Fitting a helical minibinder to PhoU

How does a small protein hold on to a surface that is part charge and part grease? That is the problem posed by PhoU, a phosphate-specific transport system accessory protein from an Actinomycetota bacterium. The site is mostly helical, with acidic side chains and arginines near a stretch of leucine, alanine and methionine. Any charge that a partner buries here gives up its water and needs something in return.

The target sequence is MSRHLIREIEHLKKSILGLGALVEENLHKALEALESGNCTLAREVISTDPAIDEYEVEVEEEVLKILALHQPVAGDLRFIMAVAHIDNELERIGDLSANICARTIELAREARIAIPHTMLQMARRIELLLGKTLDALVQRDVALARRVLAEDREVDELFARLLGELKQAIREDIERLDSLIIVFTVARYLERMADRMTNICEAVIYMVEGEIVRHQDPSAVDELLERELGTTREL

The starting binder, 75 residues long, is SPEELRRDGEKARRKMNFVREKVLQFAREGGDPASIQYAMAIIRLQAGLKRQAYPDHPEIVDAILAETLAELRAL

In silico complex, binder last:
């Protein structure tokens, strides 16, 4: 790897971590606003979400410039494409945080309901998982990334339990239907966030394990990457 | 919701078109078969990533991919 490419990759690493920090901050605020019913905080998150979108575009442009300038192959291409993948997924998490805030504002206009305890458990689990996901990215920690993939089951279990609780709550008081549908919508956003975190962790594993394969047999790595790039050649 | 789905599709279109424009610019500035071939590989990889980011809008991603590949082949 040339020294010029090494410097650009190091800059790209700093950029993706900066985006991760912005997304983590907005998720924290979104979940705090949901728990407390704080519409001012919810509006703040919504108003700052465009900055996350702009930052994501800057990272994507940086990726495309590196690809154009250096036309990297093998492990370098795999790394840069993993960053591109993570960049996309982080923006999607930011968008979901803003959506949660929009629902928080809508919920404040409806008949009062307490946020279900199971939803708060789910939210706390999601925030913890994002922190672990970003740590796995920062530290290139495959074991931590795999642990996050396994912990996704806990989010699924909480979602299934919450769905049952919401169905029962609707049967007990149909007048709260509109509020309970908003709560269900938030739960769906949280579940989608967990899916995005598993995508990020899979990209981290791909990035790190690709480096390991590079050290073992460069021709095998080149053949794998040519298959990935060349399999769509007929299109 | 239908409104959310529409807004998500509009974002998917904008993101994919951004990549399309950058990839076409690269291919035109290079002007050689190797640059065109690399551009075709990149738009295919990017389409895969955008399908994962926007799973409800594969038709938007695939349409822009097909258009971009046709433009690259014409260079």
């Amino acid at each position: 790897m040339s020294r010029h490419l090494i410097r650009e990759i190091e800059h790209l690493k700093k950029s993706i971590l900066g985006l991760g920090a912005l997304v983590e901050e907005n998720l924290h605020k979104a979940l705090e606003a949901l728990e407390s019913g704080n519409c001012t905080l919810a509006r703040e998150v919504i108003s700052t979400d465009p900055a996350i979108d702009e930052y994501e575009v800057e990272v994507e442009e940086e990726v495309l410039k590196i690809l154009a300038l250096h036309q990297p192959v093998a492990g370098d291409l795999r790394f840069i494409m993993a960053v591109a993948h993570i960049d996309n997924e982080l923006e999607r998490i930011g968008d979901l945080s803003a959506n949660i805030c929009a629902r928080t504002i809508e919920l404040a206009r409806e008949a009062r309901i307490a946020i279900p305890h199971t939803m708060l458990q789910m939210a706390r689990r999601i925030e913890l998982l994002l922190g672990k996901t970003l740590d796995a990215l920062v530290q290139r920690d495959v074991a931590l990334a795999r642990r996050v993939l396994a912990e996704d089951r806990e989010v699924d279990e909480l979602f299934a339990r919450l769905l049952g609780e919401l169905k029962q709550a609707i049967r007990e008081d149909i007048e709260r239907l509109d509020s309970l549908i908003i709560v269900f919508t938030v739960a769906r956003y949280l579940e989608r966030m967990a899916d995005r975190m598993t995508n990020i962790c899979e990209a981290v594993i791909y990035m790190v394990e690709g480096e390991i394969v590079r050290h073992q047999d460069p021709s095998a790595v080149d053949e794998l990457l040519e298959r990935e790039l060349g399999t769509t050649r007929e299109l | 919701s239908p409104e959310e789905l529409r807004r998500d599709g509009e974002k998917a279109r904008r993101k994919m078109n951004f990549v399309r424009e950058k990839v076409l610019q690269f291919a035109r500035e290079g002007g050689d078969p190797a640059s065109i071939q690399y551009a075709m590989a990149i738009i295919r990889l990017q389409a895969g990533l955008k399908r994962q980011a926007y799973p409800d809008h594969p038709e938007i991603v695939d349409a822009i991919l097909a258009e971009t590949l046709a433009e690259l082949r014409a260079l």

Every structure and binding effect we will discuss comes from computation, and none has been measured at the bench.

The binder's first helix brings Asp8, Lys11, Lys15 and Lys22 to opposite charges on the target, while its second helix lays Ile42, Leu45 and Leu49 against mostly nonpolar side chains. Each candidate is made from the best design so far, the parent, and compared with it. Edited residues always belong to the binder, and the residues they touch belong to the target.

We begin with tyrosine in place of Arg44, a second-helix residue that only grazes the target's Arg233. The edit is computed to be favorable. The ring rests against the target's Leu224, so the gain may come from adding a nonpolar contact while removing a positive charge near another. This candidate becomes the parent.

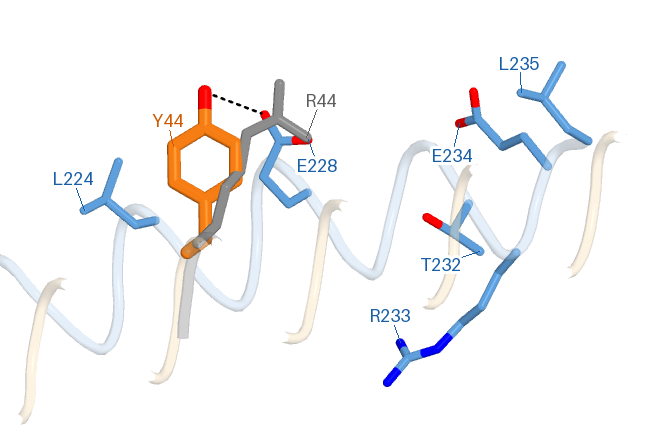
Tyrosine in place of Arg44 near the target's Leu224 and Arg233, with the old side chain gray, the new one orange and target residues blue. In every panel, a dashed line is a polar contact in that particular model; some don't hold up in repeat predictions, and the text doesn't count them.

The next candidate has aspartate in place of Phe18, threonine in place of Tyr44 and glutamate in place of Leu45. In the parent, Phe18 lies across the target's Val57, Glu60 and Glu61, Tyr44 meets Leu224, and Leu45 meets Met81 and Leu225. The predicted effect is strongly negative, and the parent stays. The model cannot place this binder with confidence, so we have no new contacts to read. Putting one acid beside glutamates and another against a nonpolar patch is plausibly costly, but we cannot divide the blame.

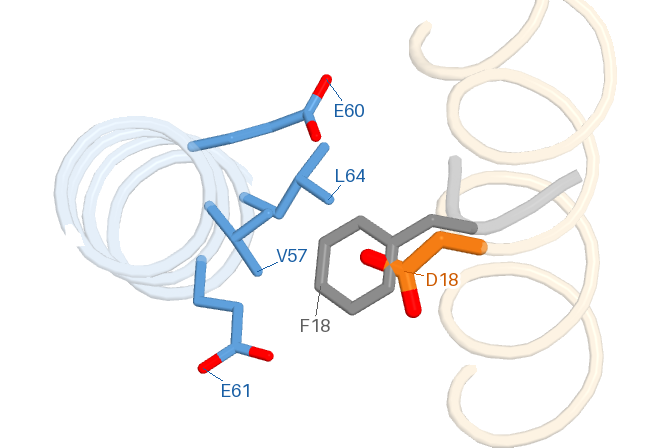
Aspartate in place of Phe18, with the target's Val57, Glu60, Glu61 and Leu64.

Now take arginine in place of Tyr38, glutamate in place of Tyr44 and serine in place of Gln52, all on the second helix. Tyr38 touches the target's Leu67 and Gln71 and hydrogen-bonds to the Pro72 backbone. Tyr44 touches Leu224, and Gln52 bonds to His85 and, through the backbone, to Arg196. This candidate is more likely to bind, by the model, and all three edits are carried forward.

Arg38 hydrogen-bonds to the backbone of the target's Ala68 and stays against Gln71. Ser52 bonds to Glu89 and keeps the Arg196 link, while Glu44 has no lasting partner. The binder's Phe26, Ile42 and Gln46 also pick up contacts with the target's Lys65, Ala68 and Leu64, respectively. A closer fit along that target helix may outweigh the lost Leu224 contact, though no single edit can claim the credit.

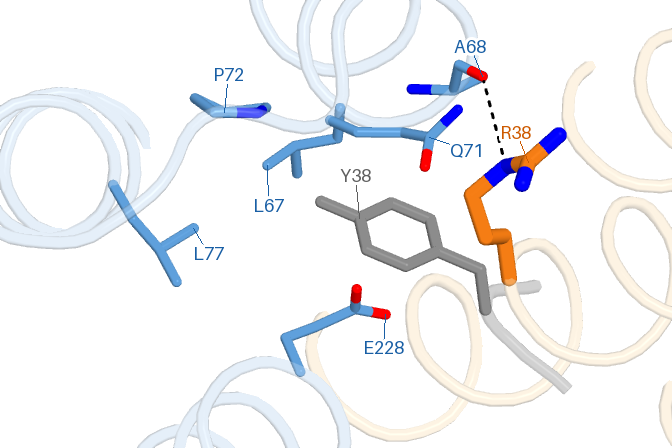
Arginine in place of Tyr38, with the target's Leu67, Ala68, Gln71 and Pro72.

Further along the second helix, we try aspartate in place of Leu45, which touches the target's Met81, and alanine in place of Leu49, which touches Ala84 and His85. The pair is predicted to be harmful and is dropped. Asp45 stays against Met81 and hydrogen-bonds to His85, while Ala49 keeps His85 but loses Ala84. The binder's Ala53 also loses its backbone bond to the target's Arg196. New polar contacts probably fail to repay the loss of two leucines' worth of nonpolar surface.

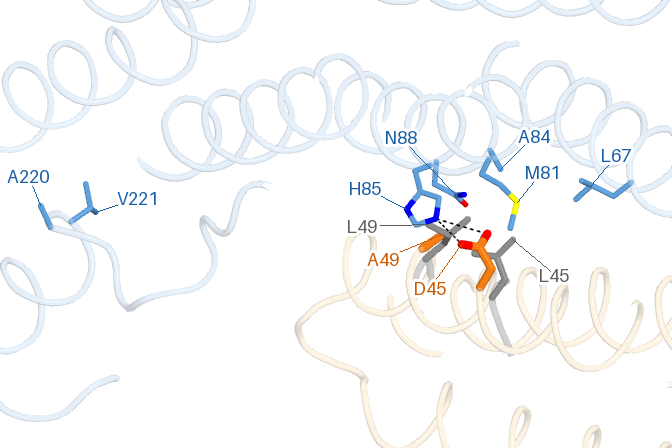
Aspartate in place of Leu45 and alanine in place of Leu49, with the target's Met81, Ala84 and His85.

What about phenylalanine in place of Leu45, the residue against the target's Met81? It is predicted to be harmless, with no real gain, so leucine stays. The ring reaches Leu67 and Ala84 as well as Met81. There seems to be room here for a larger hydrophobe, but touching more of the target does not automatically help.

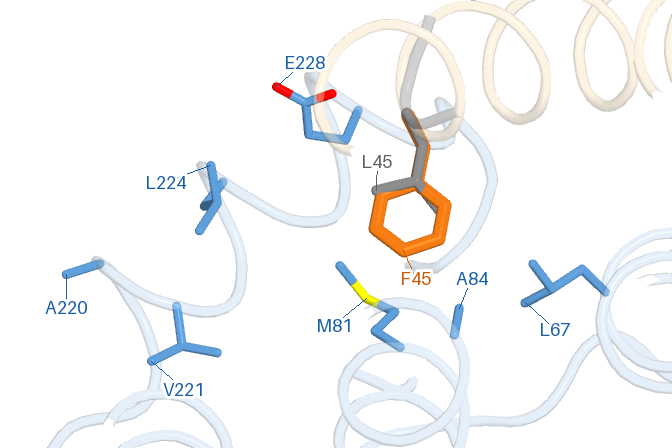
Phenylalanine in place of Leu45, with the target's Leu67, Met81 and Ala84.

Consider arginine in place of Phe18, which covers the target's Val57 and Glu61, together with histidine in place of Arg38, which meets the Ala68 backbone and Gln71. By the model, this candidate is less likely to bind, and we keep the parent. Arg18 still touches Val57 and forms a salt bridge with Glu61, but the binder's Lys22 loses its own bridge to that glutamate, and Phe26 loses the target's Lys65. His38 bonds to the Leu67 backbone and nestles against Leu67, Ala68 and Gln71. Arg18 may simply trade one salt bridge for another at the cost of a ring, although the histidine could also contribute.

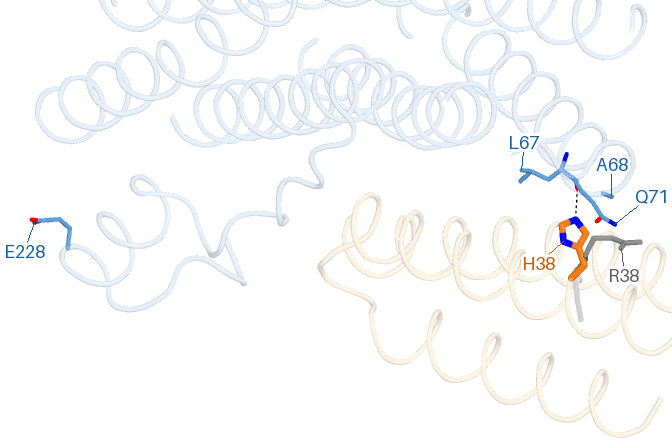
Histidine in place of Arg38, with the target's Leu67, Ala68 and Gln71.

Our next candidate carries histidine in place of Glu44, which has no regular partner, and glutamine in place of Tyr54, a loop residue lying against the target's Arg92. It is computed to be very unfavorable and is set aside. His44 finds no partner either, and Gln54 only brushes Arg92. The binder's lysines reshuffle too, with Lys15 giving up the target's Asp53 for Glu91 and Lys11 picking up Asp53. An aromatic ring is a good companion for arginine's flat, charged end, so losing the tyrosine is the likelier cause.

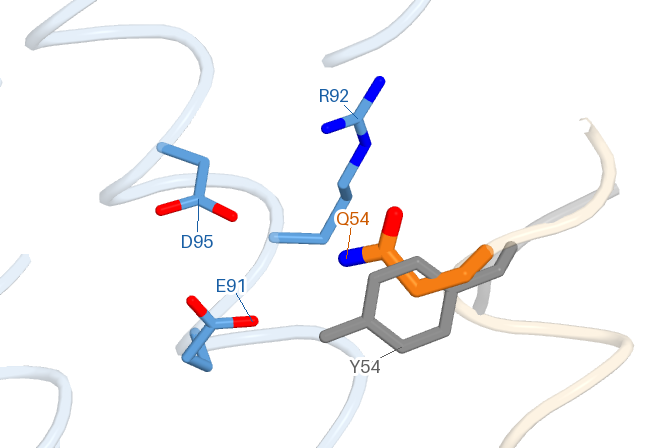
Glutamine in place of Tyr54, with the target's Glu91, Arg92 and Asp95.

On the first helix, we put glutamate in place of Lys15, which forms salt bridges with the target's Asp53 and Glu56. This edit is predicted to be severely harmful, and lysine stays. Glu15 sits close to the target's Glu56 and Glu91, and the binder shifts its position. With only one edit, the inference is fairly direct: attraction has become repulsion within an acidic cluster.

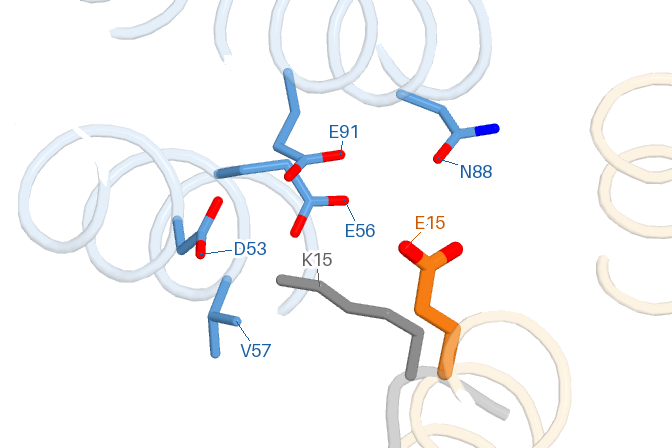
Glutamate in place of Lys15, with the target's Asp53, Glu56 and Glu91.

Back on the second helix, we try methionine in place of Gln46 and valine in place of Ala53. Gln46 touches the target's Leu64, while Ala53 touches Arg92 and makes backbone hydrogen bonds to Arg92 and Arg196. The predicted effect is positive, and this candidate is the new parent.

Met46 spans the target's Glu60 and Leu64. Val53 keeps alanine's interactions and adds Asn88, which the binder's Leu49 now reaches as well. The binder's Asp8 and Lys11 no longer sit close to like charges, although Phe26 loses the target's Lys65. The two nonpolar side chains probably fill the interface more snugly, but we cannot separate their contributions.

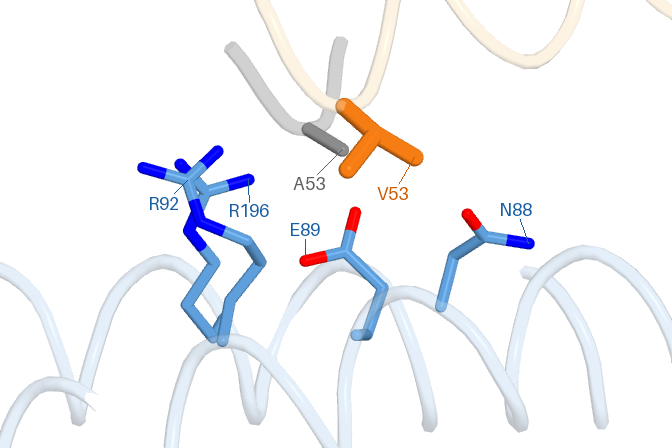
Valine in place of Ala53, with the target's Asn88, Arg92 and Arg196.

Next comes threonine in place of Phe26, a first-helix residue resting on the target's Ala68. The edit is computed to be neutral and is not kept. Threonine hardly reaches Ala68, which suggests that this contact contributes little.

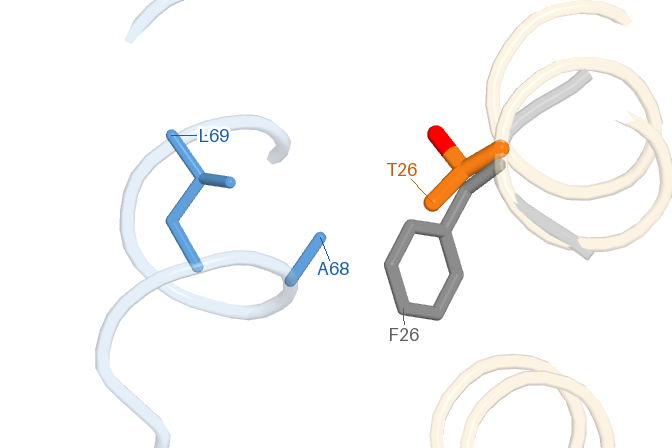
Threonine in place of Phe26, with the target's Ala68 and Leu69.

Another candidate has tyrosine in place of Phe26, arginine in place of Glu44 and glutamate in place of Ser52. Phe26 touches the target's Ala68, Glu44 has no consistent contact, and Ser52 by now only skims His85, Glu89 and Arg196. The model finds it about as likely to bind as the parent, which remains. Tyr26 spreads over Leu64, Lys65 and Ala68, Arg44 grazes Leu235, and Glu52 leans on His85. These positions appear tolerant, unless opposing effects cancel.

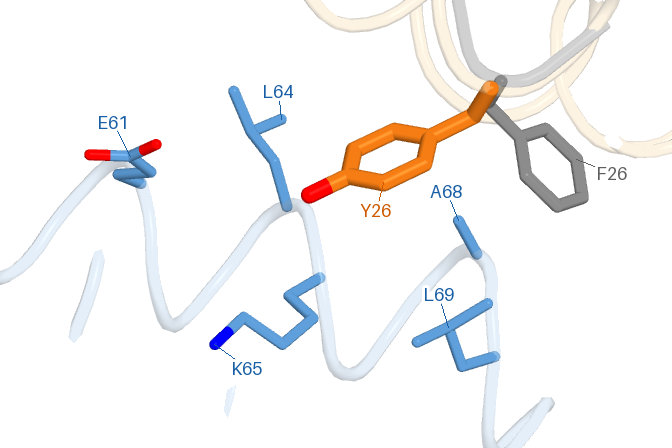
Tyrosine in place of Phe26, with the target's Leu64, Lys65 and Ala68.

Now we combine proline in place of Lys15, alanine in place of Glu44 and arginine in place of Asp62, on the third helix. Of the old residues, only Lys15 holds the target consistently, through Asp53 and Glu56. The predicted effect is sharply negative, and the edits are discarded. Pro15 just brushes Glu60, the other two make no lasting contact, and the binder shifts. Its Glu4 trades a hydrogen bond with the target's Tyr189 for a salt bridge with Arg188, while Lys11 loses Glu91 and Val53 loses its backbone bond to Arg92. Proline is the natural suspect, since it removes the positive charge and tends to disrupt helices.

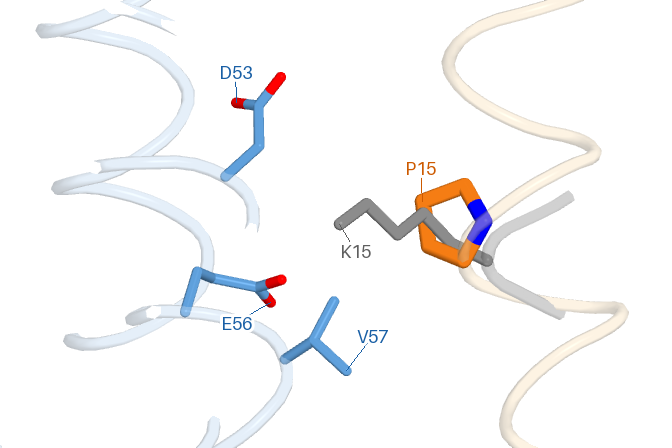
Proline in place of Lys15, with the target's Asp53, Glu56 and Val57.

Then there is valine in place of Glu4, with aspartate in place of Pro55. Glu4, early in the first helix, lies against the target's Tyr189 and hydrogen-bonds to it, while Pro55, in the loop, has only a glancing contact with Arg196. This candidate is far less likely to bind, by the model, and the parent stands. The binder adopts a different pose, in which neither new residue keeps hold of the target. The cause could be a lost anchor at Tyr189, a loop loosened without its proline, or both.

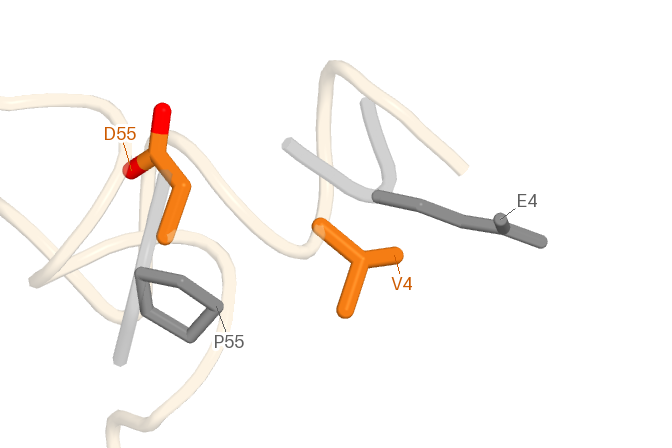
Valine in place of Glu4 and aspartate in place of Pro55, with the old binder laid onto the new pose and no target residue near enough to draw.

Take phenylalanine in place of Ile42, which sits on the second helix against the target's Leu67 and Ala68. The edit is computed to be highly unfavorable, so isoleucine stays. The ring touches the same residues, but the binder's Val19 loses the target's Leu64, and Leu49 loses Asn88. The extra bulk may prop the surfaces apart, though the contacts alone hardly explain so large a penalty.

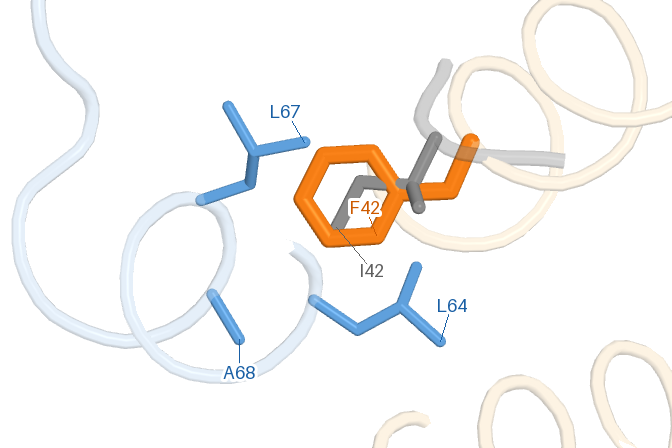
Phenylalanine in place of Ile42, with the target's Leu64, Leu67 and Ala68.

We turn to proline in place of Gly48, a second-helix residue with no persistent target contact. It is predicted to be harmless but no better, and is not adopted. Pro48 makes no steady contact either. One might expect a proline to disturb this helix, and the contacts do not tell us why it is tolerated.

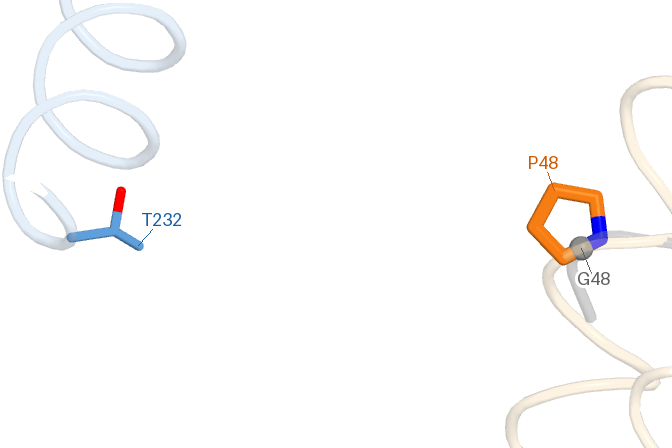
Proline in place of Gly48, with the target's Thr232.

Now consider leucine in place of Met46, valine in place of Leu49 and tyrosine in place of Arg51. Met46 touches the target's Glu60 and Leu64, Leu49 touches Ala84, His85 and Asn88, and Arg51 has no regular partner. The predicted effect is about nil, and the parent is retained. Leu46 keeps Leu64, Val49 keeps Ala84 and His85, and Tyr51 stays unengaged. The binder's Val19 loses Leu64, and Val53 loses its backbone bond to Arg196. Keeping the main nonpolar contacts may be enough.

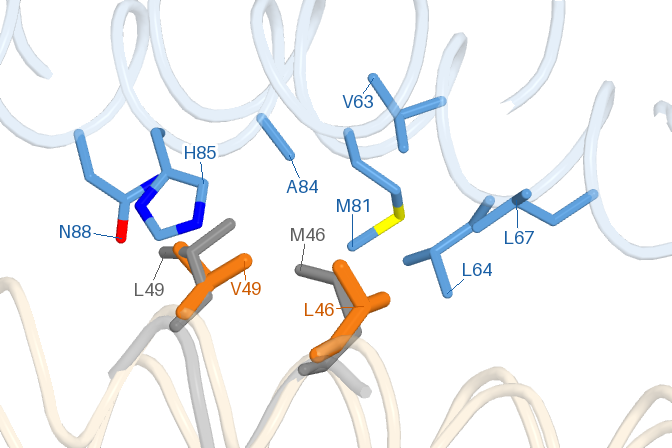
Leucine in place of Met46 and valine in place of Leu49, with the target's Leu64, Ala84, His85 and Asn88.

The best design overall is therefore the candidate that introduces Met46 and Val53, inheriting Arg38, Glu44 and Ser52. By the model, it is far more likely to bind than the starting design, and its interface is predicted with confidence.

Its sequence is SPEELRRDGEKARRKMNFVREKVLQFAREGGDPASIQRAMAIIELMAGLKRSVYPDHPEIVDAILAETLAELRAL

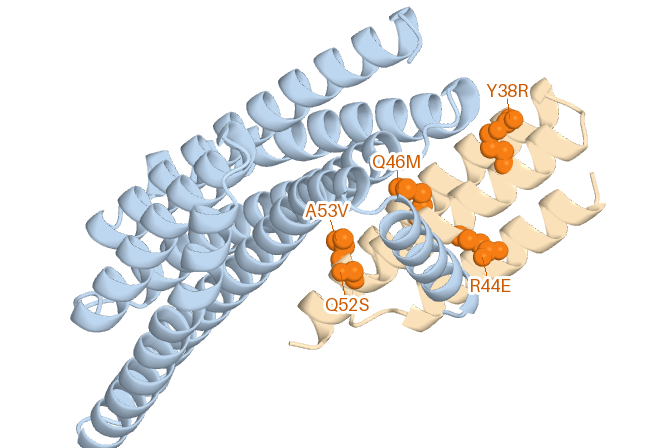
The whole final complex, with the target pale blue, the binder pale orange and the side chains that differ from the start as orange spheres.

So what does this target want? Along the binder's first helix, the predictions favor complementary charge. The clearest case is Lys15 facing the target's Asp53 and Glu56, where both glutamate and a candidate carrying proline fare very poorly. The binder's Lys11, Arg14, Lys22 and Lys50 also pair with acids, and Asp8 with the target's Arg92, though none is tested by an edit.

Along the second helix, the predictions favor well-fitted nonpolar side chains: isoleucine rather than phenylalanine at 42, leucine or phenylalanine at 45, methionine or leucine at 46, leucine or valine at 49, and valine at 53. On the evidence of combined edits only, they also favor Arg38, aromatic rings at 18 and 54, and keeping Glu4 and Pro55. Positions 26, 44, 48, 51 and 52 look more forgiving. What the predictions discourage is an acid facing the target's acids or its Met81 patch, extra bulk at 42, and the assumption that one more contact always makes a better binder.